A minibinder for a ribosomal-protein-alanine acetyltransferase

Our target, a Desulfonatronospira ribosomal-protein-alanine acetyltransferase or possibly one domain of it, had this sequence: MVELVEQELCIVFLNQSHIRQLLKLEAQCFTLPWDETQFSRLMTGEHFKVLGMMECGELRGYLSFLHVRDQAEIMNLAVHPGKRQKGLGKKLMKALLGYCRIHGVQWISLEVRMSNVPAISLYQGFGFKEVGRREKYYTDTGEDALVLQLELADALKLPFSQKI

And we started from this 71-residue minibinder: MKRYYDQIRRLVDELSVELGLELADGGDYTDEDIEEFVEALRGRPDLTDEEIEEFAEALVEKVWAHYNRRR

The two are predicted to dock like this:
């Protein structure tokens, strides 16, 4: 049996050329997937960014987010159903945190379904805390959203002004 | 406060058109979206007009993206 050299995962920023793969992954992950127009229009903006997990040329997961100045907001996190429990969500989160630290992001926020226990556990494992709830946020189920937030340490600021 | 709200509403509407991220027919940015944004701006008195506009662009992107998930 020949072992494939390119079995390792890599994380890259996605662009318009990846939309067909994004659509395929969306259909495998969600009952209400985004369509081509949603990805295409947002991906032309300055603030919407998508980190993709690539394995042998195939998109296996993504994390989309908005970044404005000192704030970021996670819009979506999707992992191929057959690749869950392999730590891909954690790897995507680590990539986002690396980006945020380099770009001086001080706060990361998100909304997540109350029923999405795996995602909530993932975010809380990175130190996200509940700061609010939005009633009946998800129109397909009428489900509330938890609002989670992470305040990042200011690694680029001088330590004297940040003493605890 | 109502006048500040109207100014932000107009800015968001204009940016939606400029960015090509208008909501579907019959849809618009809700009062709650605008009110939450205005309240966040009160917590950031350090922001310049240019920075407020940049955050408003992000609001437009966020609301447009979430519109499709709420449906």
């Amino acid at each position: 049996m020949v072992e494939l050299v390119e079995q390792e995962l890599c994380i890259v920023f996605l662009n318009q050329s990846h939309i067909r793969q994004l659509l395929k992954l969306e259909a495998q992950c969600f009952t209400l997937p985004w369509d081509e127009t949603q990805f295409s229009r947002l991906m032309t903006g300055e603030h919407f960014k998508v980190l993709g997990m690539m394995e042998c040329g195939e998109l296996r997961g993504y994390l989309s987010f908005l970044h404005v100045r000192d704030q970021a907001e996670i819009m979506n996190l999707a992992v191929h159903p057959g690749k869950r429990q392999k730590g891909l969500g954690k790897k995507l989160m680590k990539a986002l945190l690396g980006y945020c630290r380099i770009h001086g992001v001080q706060w990361i926020s998100l909304e997540v379904r109350m029923s999405n226990v795996p995602a909530i556990s993932l975010y809380q494992g990175f130190g996200f805390k509940e700061v609010g709830r939005r009633e009946k946020y998800y129109t397909d189920t009428g489900e509330d959203a938890l609002v989670l937030q992470l305040e990042l340490a200011d690694a680029l600021k001088l330590p004297f002004s940040q003493k605890i | 406060m109502k006048r500040y709200y109207d100014q932000i509403r107009r800015l968001v509407d204009e940016l939606s058109v400029e960015l090509g991220l208008e909501l579907a027919d019959g849809g618009d940015y809700t009062d709650e979206d605008i009110e939450e944004f205005v309240e966040a701006l009160r917590g950031r008195p350090d922001l310049t007009d240019e920075e407020i506009e940049e955050f408003a662009e992000a609001l437009v992107e966020k609301v447009w993206a979430h519109y499709n998930r709420r449906r």

The binder laid its third helix across a mixed surface. The target offered a hydrophobic patch of Trp34, Leu42, Phe48, Leu66 and Met75, surrounded by basic Arg41, Arg69 and Arg134, acidic Glu73 and Glu111, and a loop bearing Tyr137, Tyr138 and Thr139. Every structure and outcome here was computed, and none was tested by experiment.

We began with R3F+W64Y, whose predicted interaction was far weaker than the starting design's. Binder Arg3 had no steady contact, whereas Trp64 had rested against target Thr37, Gln38, Arg41 and Leu42. Tyrosine offers a smaller ring, but the variant could not be placed reliably, so neither mutation could be singled out.

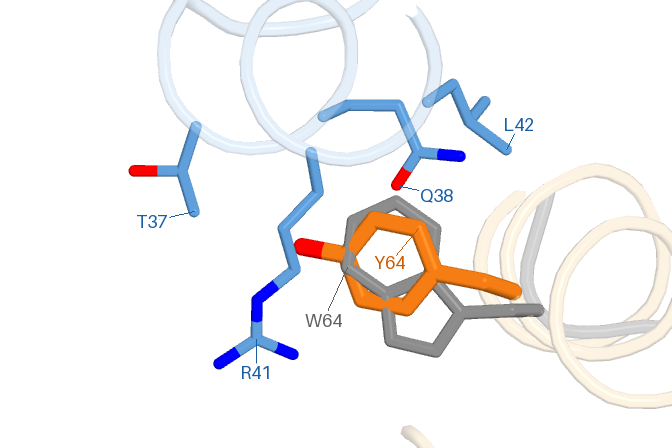
W64Y beside target Thr37, Gln38, Arg41 and Leu42, with the old side chain gray, the new one orange and target residues blue. Each close-up shows one of several predicted models, with close polar atoms joined by dashes; only those that persist from model to model count as bonds in the text.

The binder with G20L+L21F+F55Q was a far weaker predicted hit than the start. Its Gly20 backbone and Leu21 had engaged target Arg41, and its Phe55 had covered target Val68, Arg69 and Gln71. No dependable pose emerged. A crowded loop or the loss of an aromatic face might have been responsible.

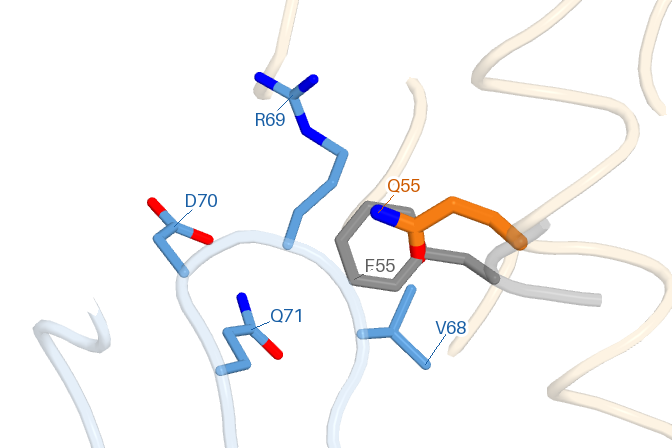
F55Q beside target Val68, Arg69, Asp70 and Gln71.

For R3F+R70Q, the model expected binding to fall sharply from the start. Binder Arg70 had lain against target Tyr137 and Thr139, with a backbone hydrogen bond to the latter. The pose was too uncertain to tell us what the shorter, neutral glutamine did.

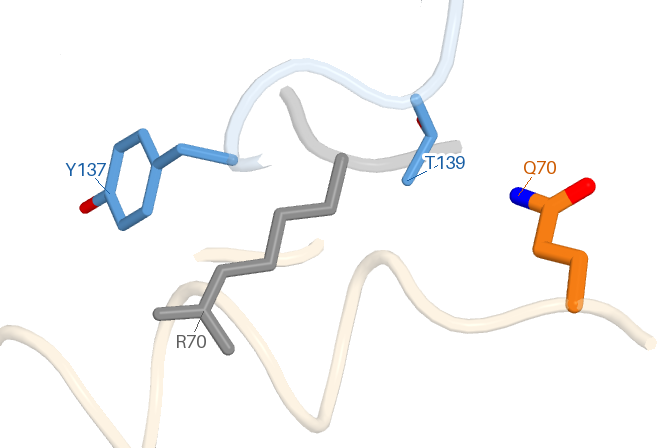
R70Q, laid onto the earlier design's pose, beside target Tyr137 and Thr139.

The model suggested that R3F+A65I+R70Q left affinity higher than at the start. Binder Ala65 had reached only target Trp34, but isoleucine also reached Leu42, Phe48, Leu66 and Met75. Binder Gln70 settled against target Tyr138, and Phe3 made no steady contact. The pose shifted, trading the binder's salt bridges to target Arg134 and Asp70 for ones to Arg41 and Arg69.

Now, this variant differed from the previous one only by A65I, so here we could credit the isoleucine. Its branched side chain probably filled hydrophobic space that alanine had left empty. All three mutations were carried forward as the best design so far.

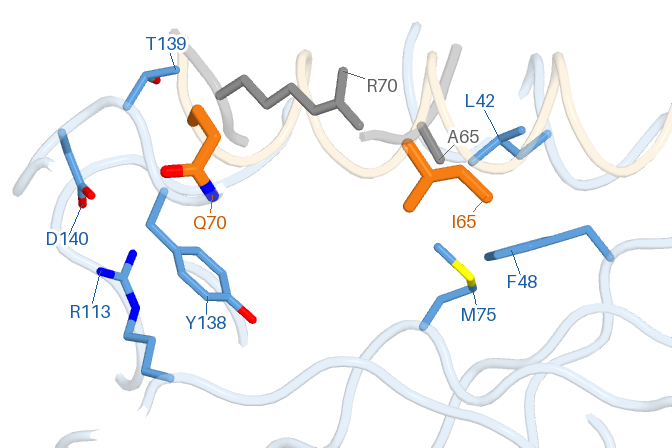
A65I and R70Q among target Leu42, Phe48, Met75, Arg113, Tyr138, Thr139 and Asp140.

With K2R+W64Y, the modelled interaction lost much of its strength against that design. Binder Tyr64 kept the tryptophan's partners, target Gln38, Arg41 and Leu42, and Arg2 found target Trp107 and Gln149, where lysine had held nothing steadily. Binder Ile65 lost target Leu66, but such modest changes hardly explained the drop.

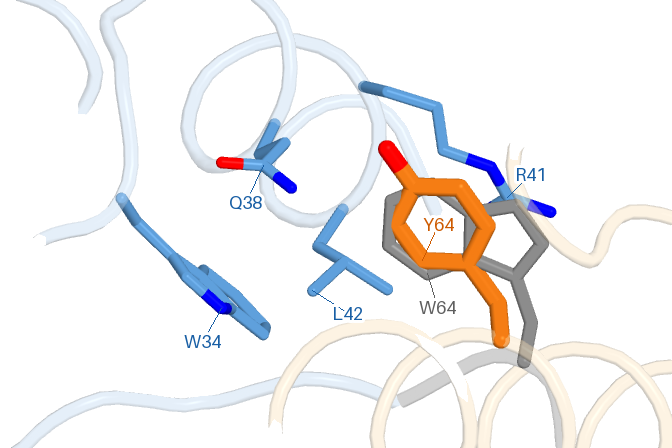
W64Y beside target Trp34, Gln38, Arg41 and Leu42.

E54G+Y67L gave a much weaker predicted hit than the best design so far, with no trustworthy pose. Binder Glu54 had formed a salt bridge with target Arg69, while Tyr67 had only grazed target Thr139. Glycine removed that charge and may also have loosened the helix.

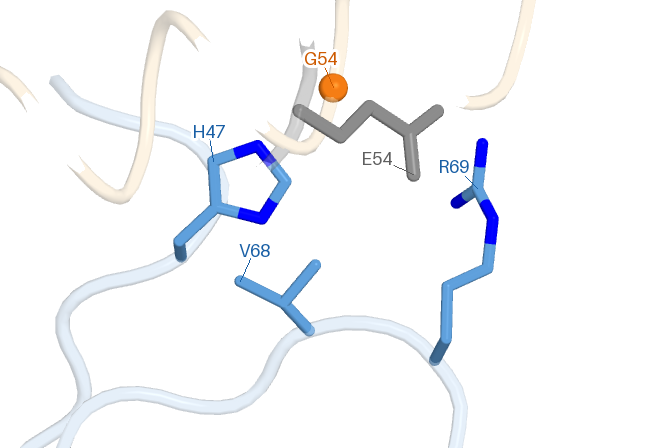
E54G beside target His47, Val68 and Arg69.

For Y5D+W64Y, binding was expected to fall steeply. Binder Tyr5 had brushed target Gln71, Glu73, Ser109 and Gln149, so its ring may have provided useful support, although position 64 changed too. The model settled on no convincing arrangement.

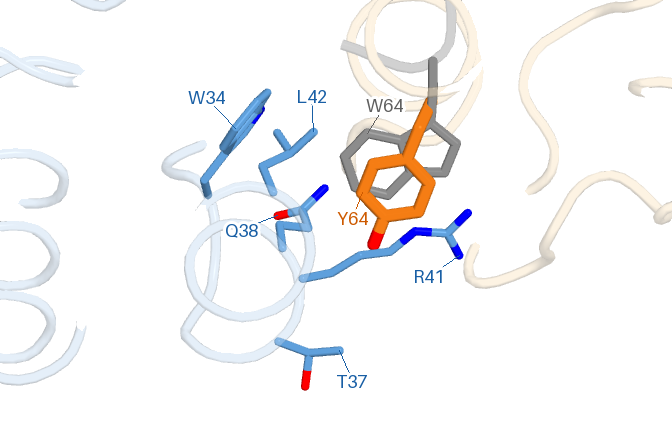
W64Y beside target Trp34, Thr37, Gln38, Arg41 and Leu42.

K2R+I52A+N68T left predicted affinity far lower than before. Binder Asn68 had hydrogen-bonded to target Trp34 and Gln38, and threonine, lacking the amide, scarcely reached either. Binder Arg2 picked up target Val131 and Gln149, while position 52 stayed without a steady partner. The lost hydrogen bonds were a plausible cause, as was poorer packing inside the binder.

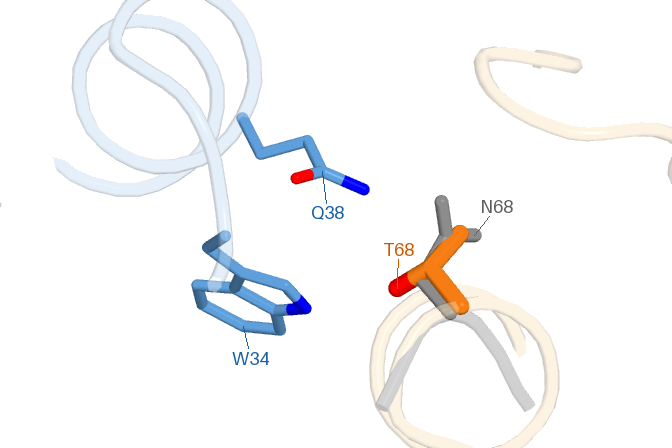
N68T beside target Trp34 and Gln38.

The predicted interaction of K2I+H66T+R69L was far weaker than that of the best design so far. Binder Lys2 had no steady partner, but His66 had hydrogen-bonded to the target's Tyr137 backbone. Binder Arg69 had paired with target Glu26 while lying against Phe30 and Trp34, and leucine could offer no such charge. We had no reliable pose to check.

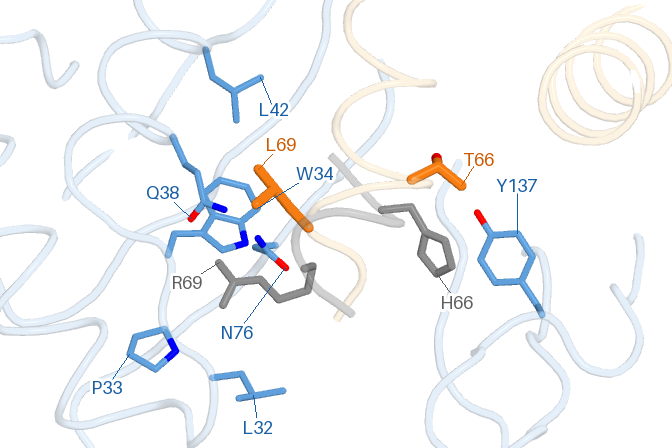
R69L and H66T among target Leu32, Pro33, Trp34, Gln38, Leu42, Asn76 and Tyr137.

The binder with K2E+E61R was also a far weaker hit in the model. Its Glu61 had only skimmed target Leu66, but arginine there brought a positive charge close to target Arg41, suggesting repulsion. Binder Glu2 made no steady contact. The pose moved, and binder Glu50 lost its salt bridge to target Arg69.

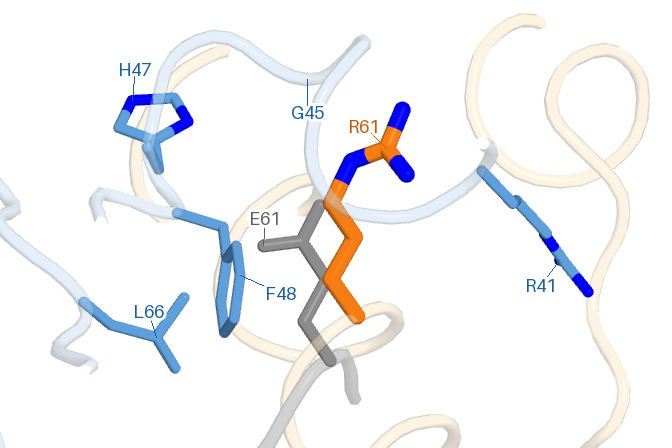
E61R beside target Arg41, Gly45, His47, Phe48 and Leu66.

For E51Y+E57N, the model expected a large fall in binding and offered no firm pose. Binder Glu51 had rested on target Arg69, and Glu57 had lightly touched target His47. Removing both acids may have spoiled the match to this basic edge.

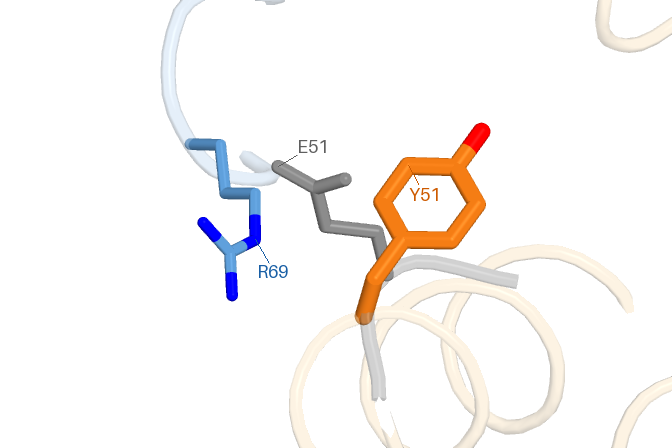
E51Y beside target Arg69.

The model suggested that R9S+R69A left affinity lower than before. Binder Ser9 hydrogen-bonded to target Arg134, which arginine had merely grazed. Binder Ala69 kept target Trp34 but gave up Phe30 and Glu26, and binder Arg71 took over the Glu26 salt bridge, perhaps cushioning the loss. Meanwhile, binder Ile65 slipped off target Trp34.

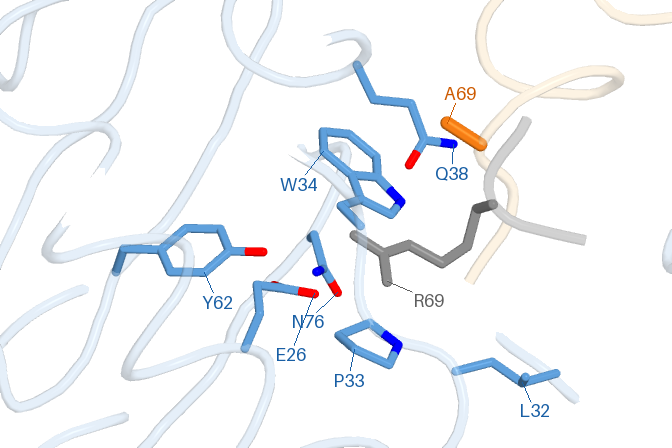
R69A among target Glu26, Leu32, Pro33, Trp34, Gln38, Tyr62 and Asn76.

With E54L+N68Q+R71K, the computed interaction weakened greatly. Binder Leu54 lay against target His47, and the salt bridges from binder positions 50 and 54 to target Arg69 disappeared, which may have been the main cost. Binder Gln68 kept the hydrogen bond to target Gln38 but lost the one to Trp34. Binder position 71 made only glancing contacts either way.

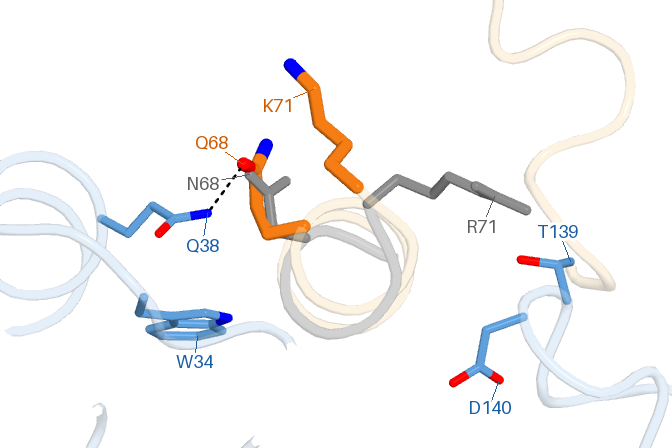
R71K and N68Q beside target Trp34, Gln38, Thr139 and Asp140.

Y5S+W64Y made a far weaker predicted hit than the best design so far, and could not be positioned with confidence. Like aspartate, serine removed the ring from binder position 5. But both came with Tyr64, so we could not separate the effects.

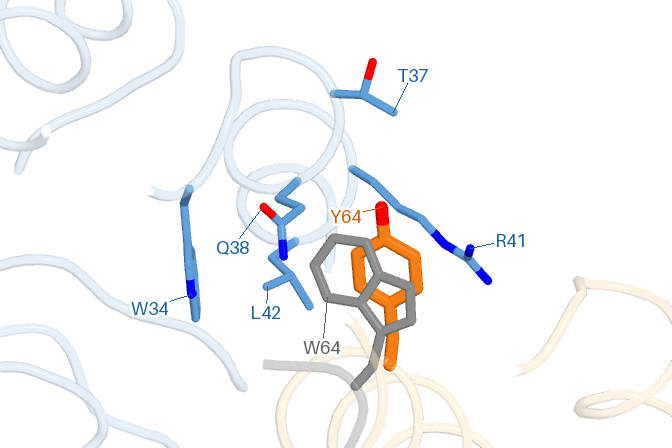
W64Y with target Trp34, Thr37, Gln38, Arg41 and Leu42 nearby.

For M1N+E54M+F55L, expected binding dropped a long way. Binder Met1 had touched target Asp70, while Glu54 and Phe55 had supplied an acid and a ring to target Arg69. Methionine and leucine could provide neither, though without a credible pose this remained an inference.

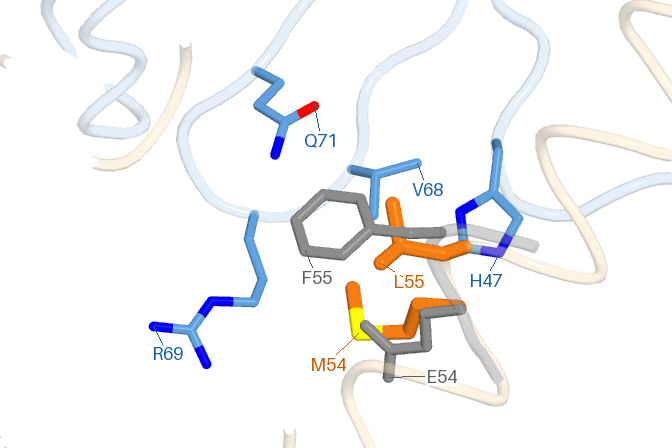
E54M and F55L beside target His47, Val68, Arg69 and Gln71.

E51Q+E57D left modelled affinity far lower than before, again without a secure pose. These were gentle mutations, neutralizing the binder's acid beside target Arg69 and shortening the one beside target His47. Charge or reach may have mattered, but the old contacts were too sparse to explain so large a loss.

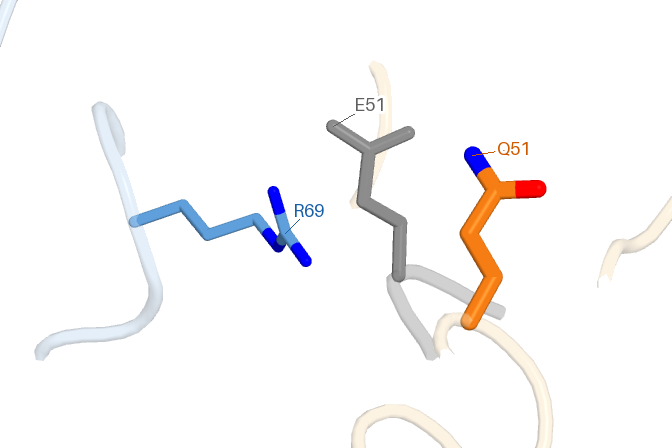
E51Q beside target Arg69.

The interaction made by E14R+W64Y gained predicted strength over the best design so far. Binder position 14 had no steady contact before or after, and Tyr64 retained only target Leu42, letting go of Gln38 and Arg41. The pose shifted. Binder Leu21 came against target Arg41 and Leu42, and Glu32 paired with target Arg134, while binder Asp28 and Glu50 lost their salt bridges.

Remember that W64Y had appeared in several much poorer variants, so tyrosine was no general improvement. Binder Arg14 may have helped indirectly, but it was never tried alone. Both mutations were carried forward.

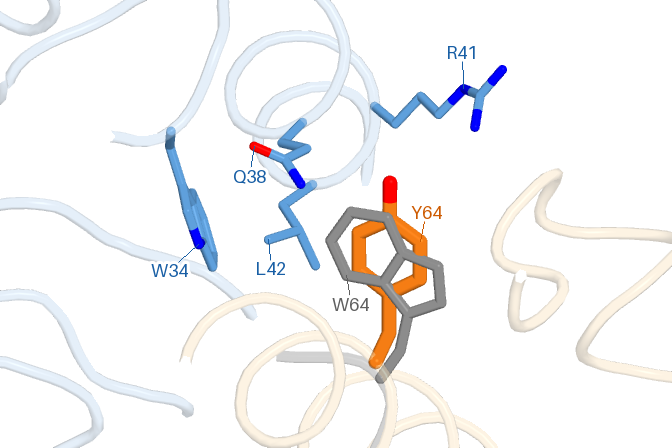
W64Y with target Trp34, Gln38, Arg41 and Leu42 around it.

The binder with F37I+I52A was a far weaker predicted hit than this new best. Neither position held the target steadily, before or after, yet the pose moved and the recent contacts of binder Leu21 and Glu32 vanished. The smaller side chains may have disturbed the packing of the binder's own helices.

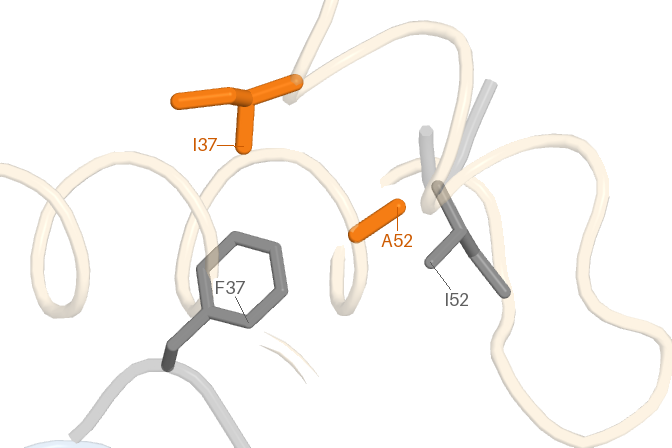
F37I and I52A, with the old binder laid onto the new pose and no target residue close enough to draw.

So the best design overall carried R3F+E14R+W64Y+A65I+R70Q. It had a confidently modelled interface and was predicted to bind far better than the start. Here was its sequence: MKFYYDQIRRLVDRLSVELGLELADGGDYTDEDIEEFVEALRGRPDLTDEEIEEFAEALVEKVYIHYNRQR

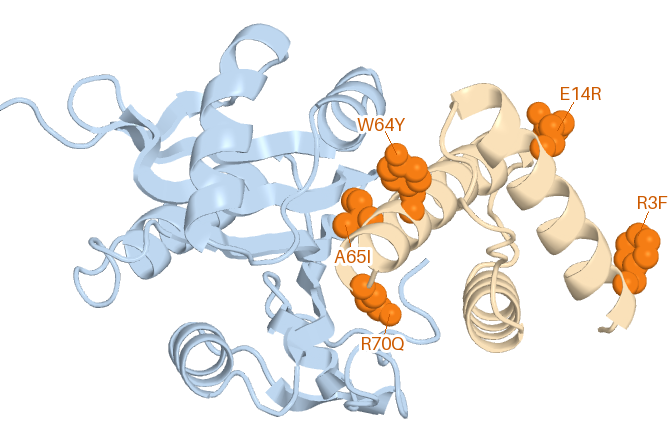
The final complex, with the target pale blue, the binder pale orange and side chains that differ from the start as orange spheres.

What did this target want? Most clearly, the predictions favored isoleucine over alanine at binder position 65, against target Trp34, Leu42, Phe48 and Met75. The other preferences were less certain, because mutations came in groups. Toward target Val68 and Arg69, they favored acids at binder positions 51 and 54 and an aromatic ring at 55. Binder Glu61 suited target His47, and Lys62 paired with target Glu73 and Glu111.

Further along the helix, the favored design used His66 and Gln70 to hydrogen-bond to the target's Tyr137 to Thr139 loop, Asn68 for target Gln38, and Arg69 for target Glu26 and the neighboring rings. Binder position 64 took tryptophan or tyrosine, depending on context. The predictions argued against putting positive charge at binder position 61, stripping acids from around target Arg69, or shrinking binder Tyr5, Phe37 and Ile52, however little they seemed to touch the target.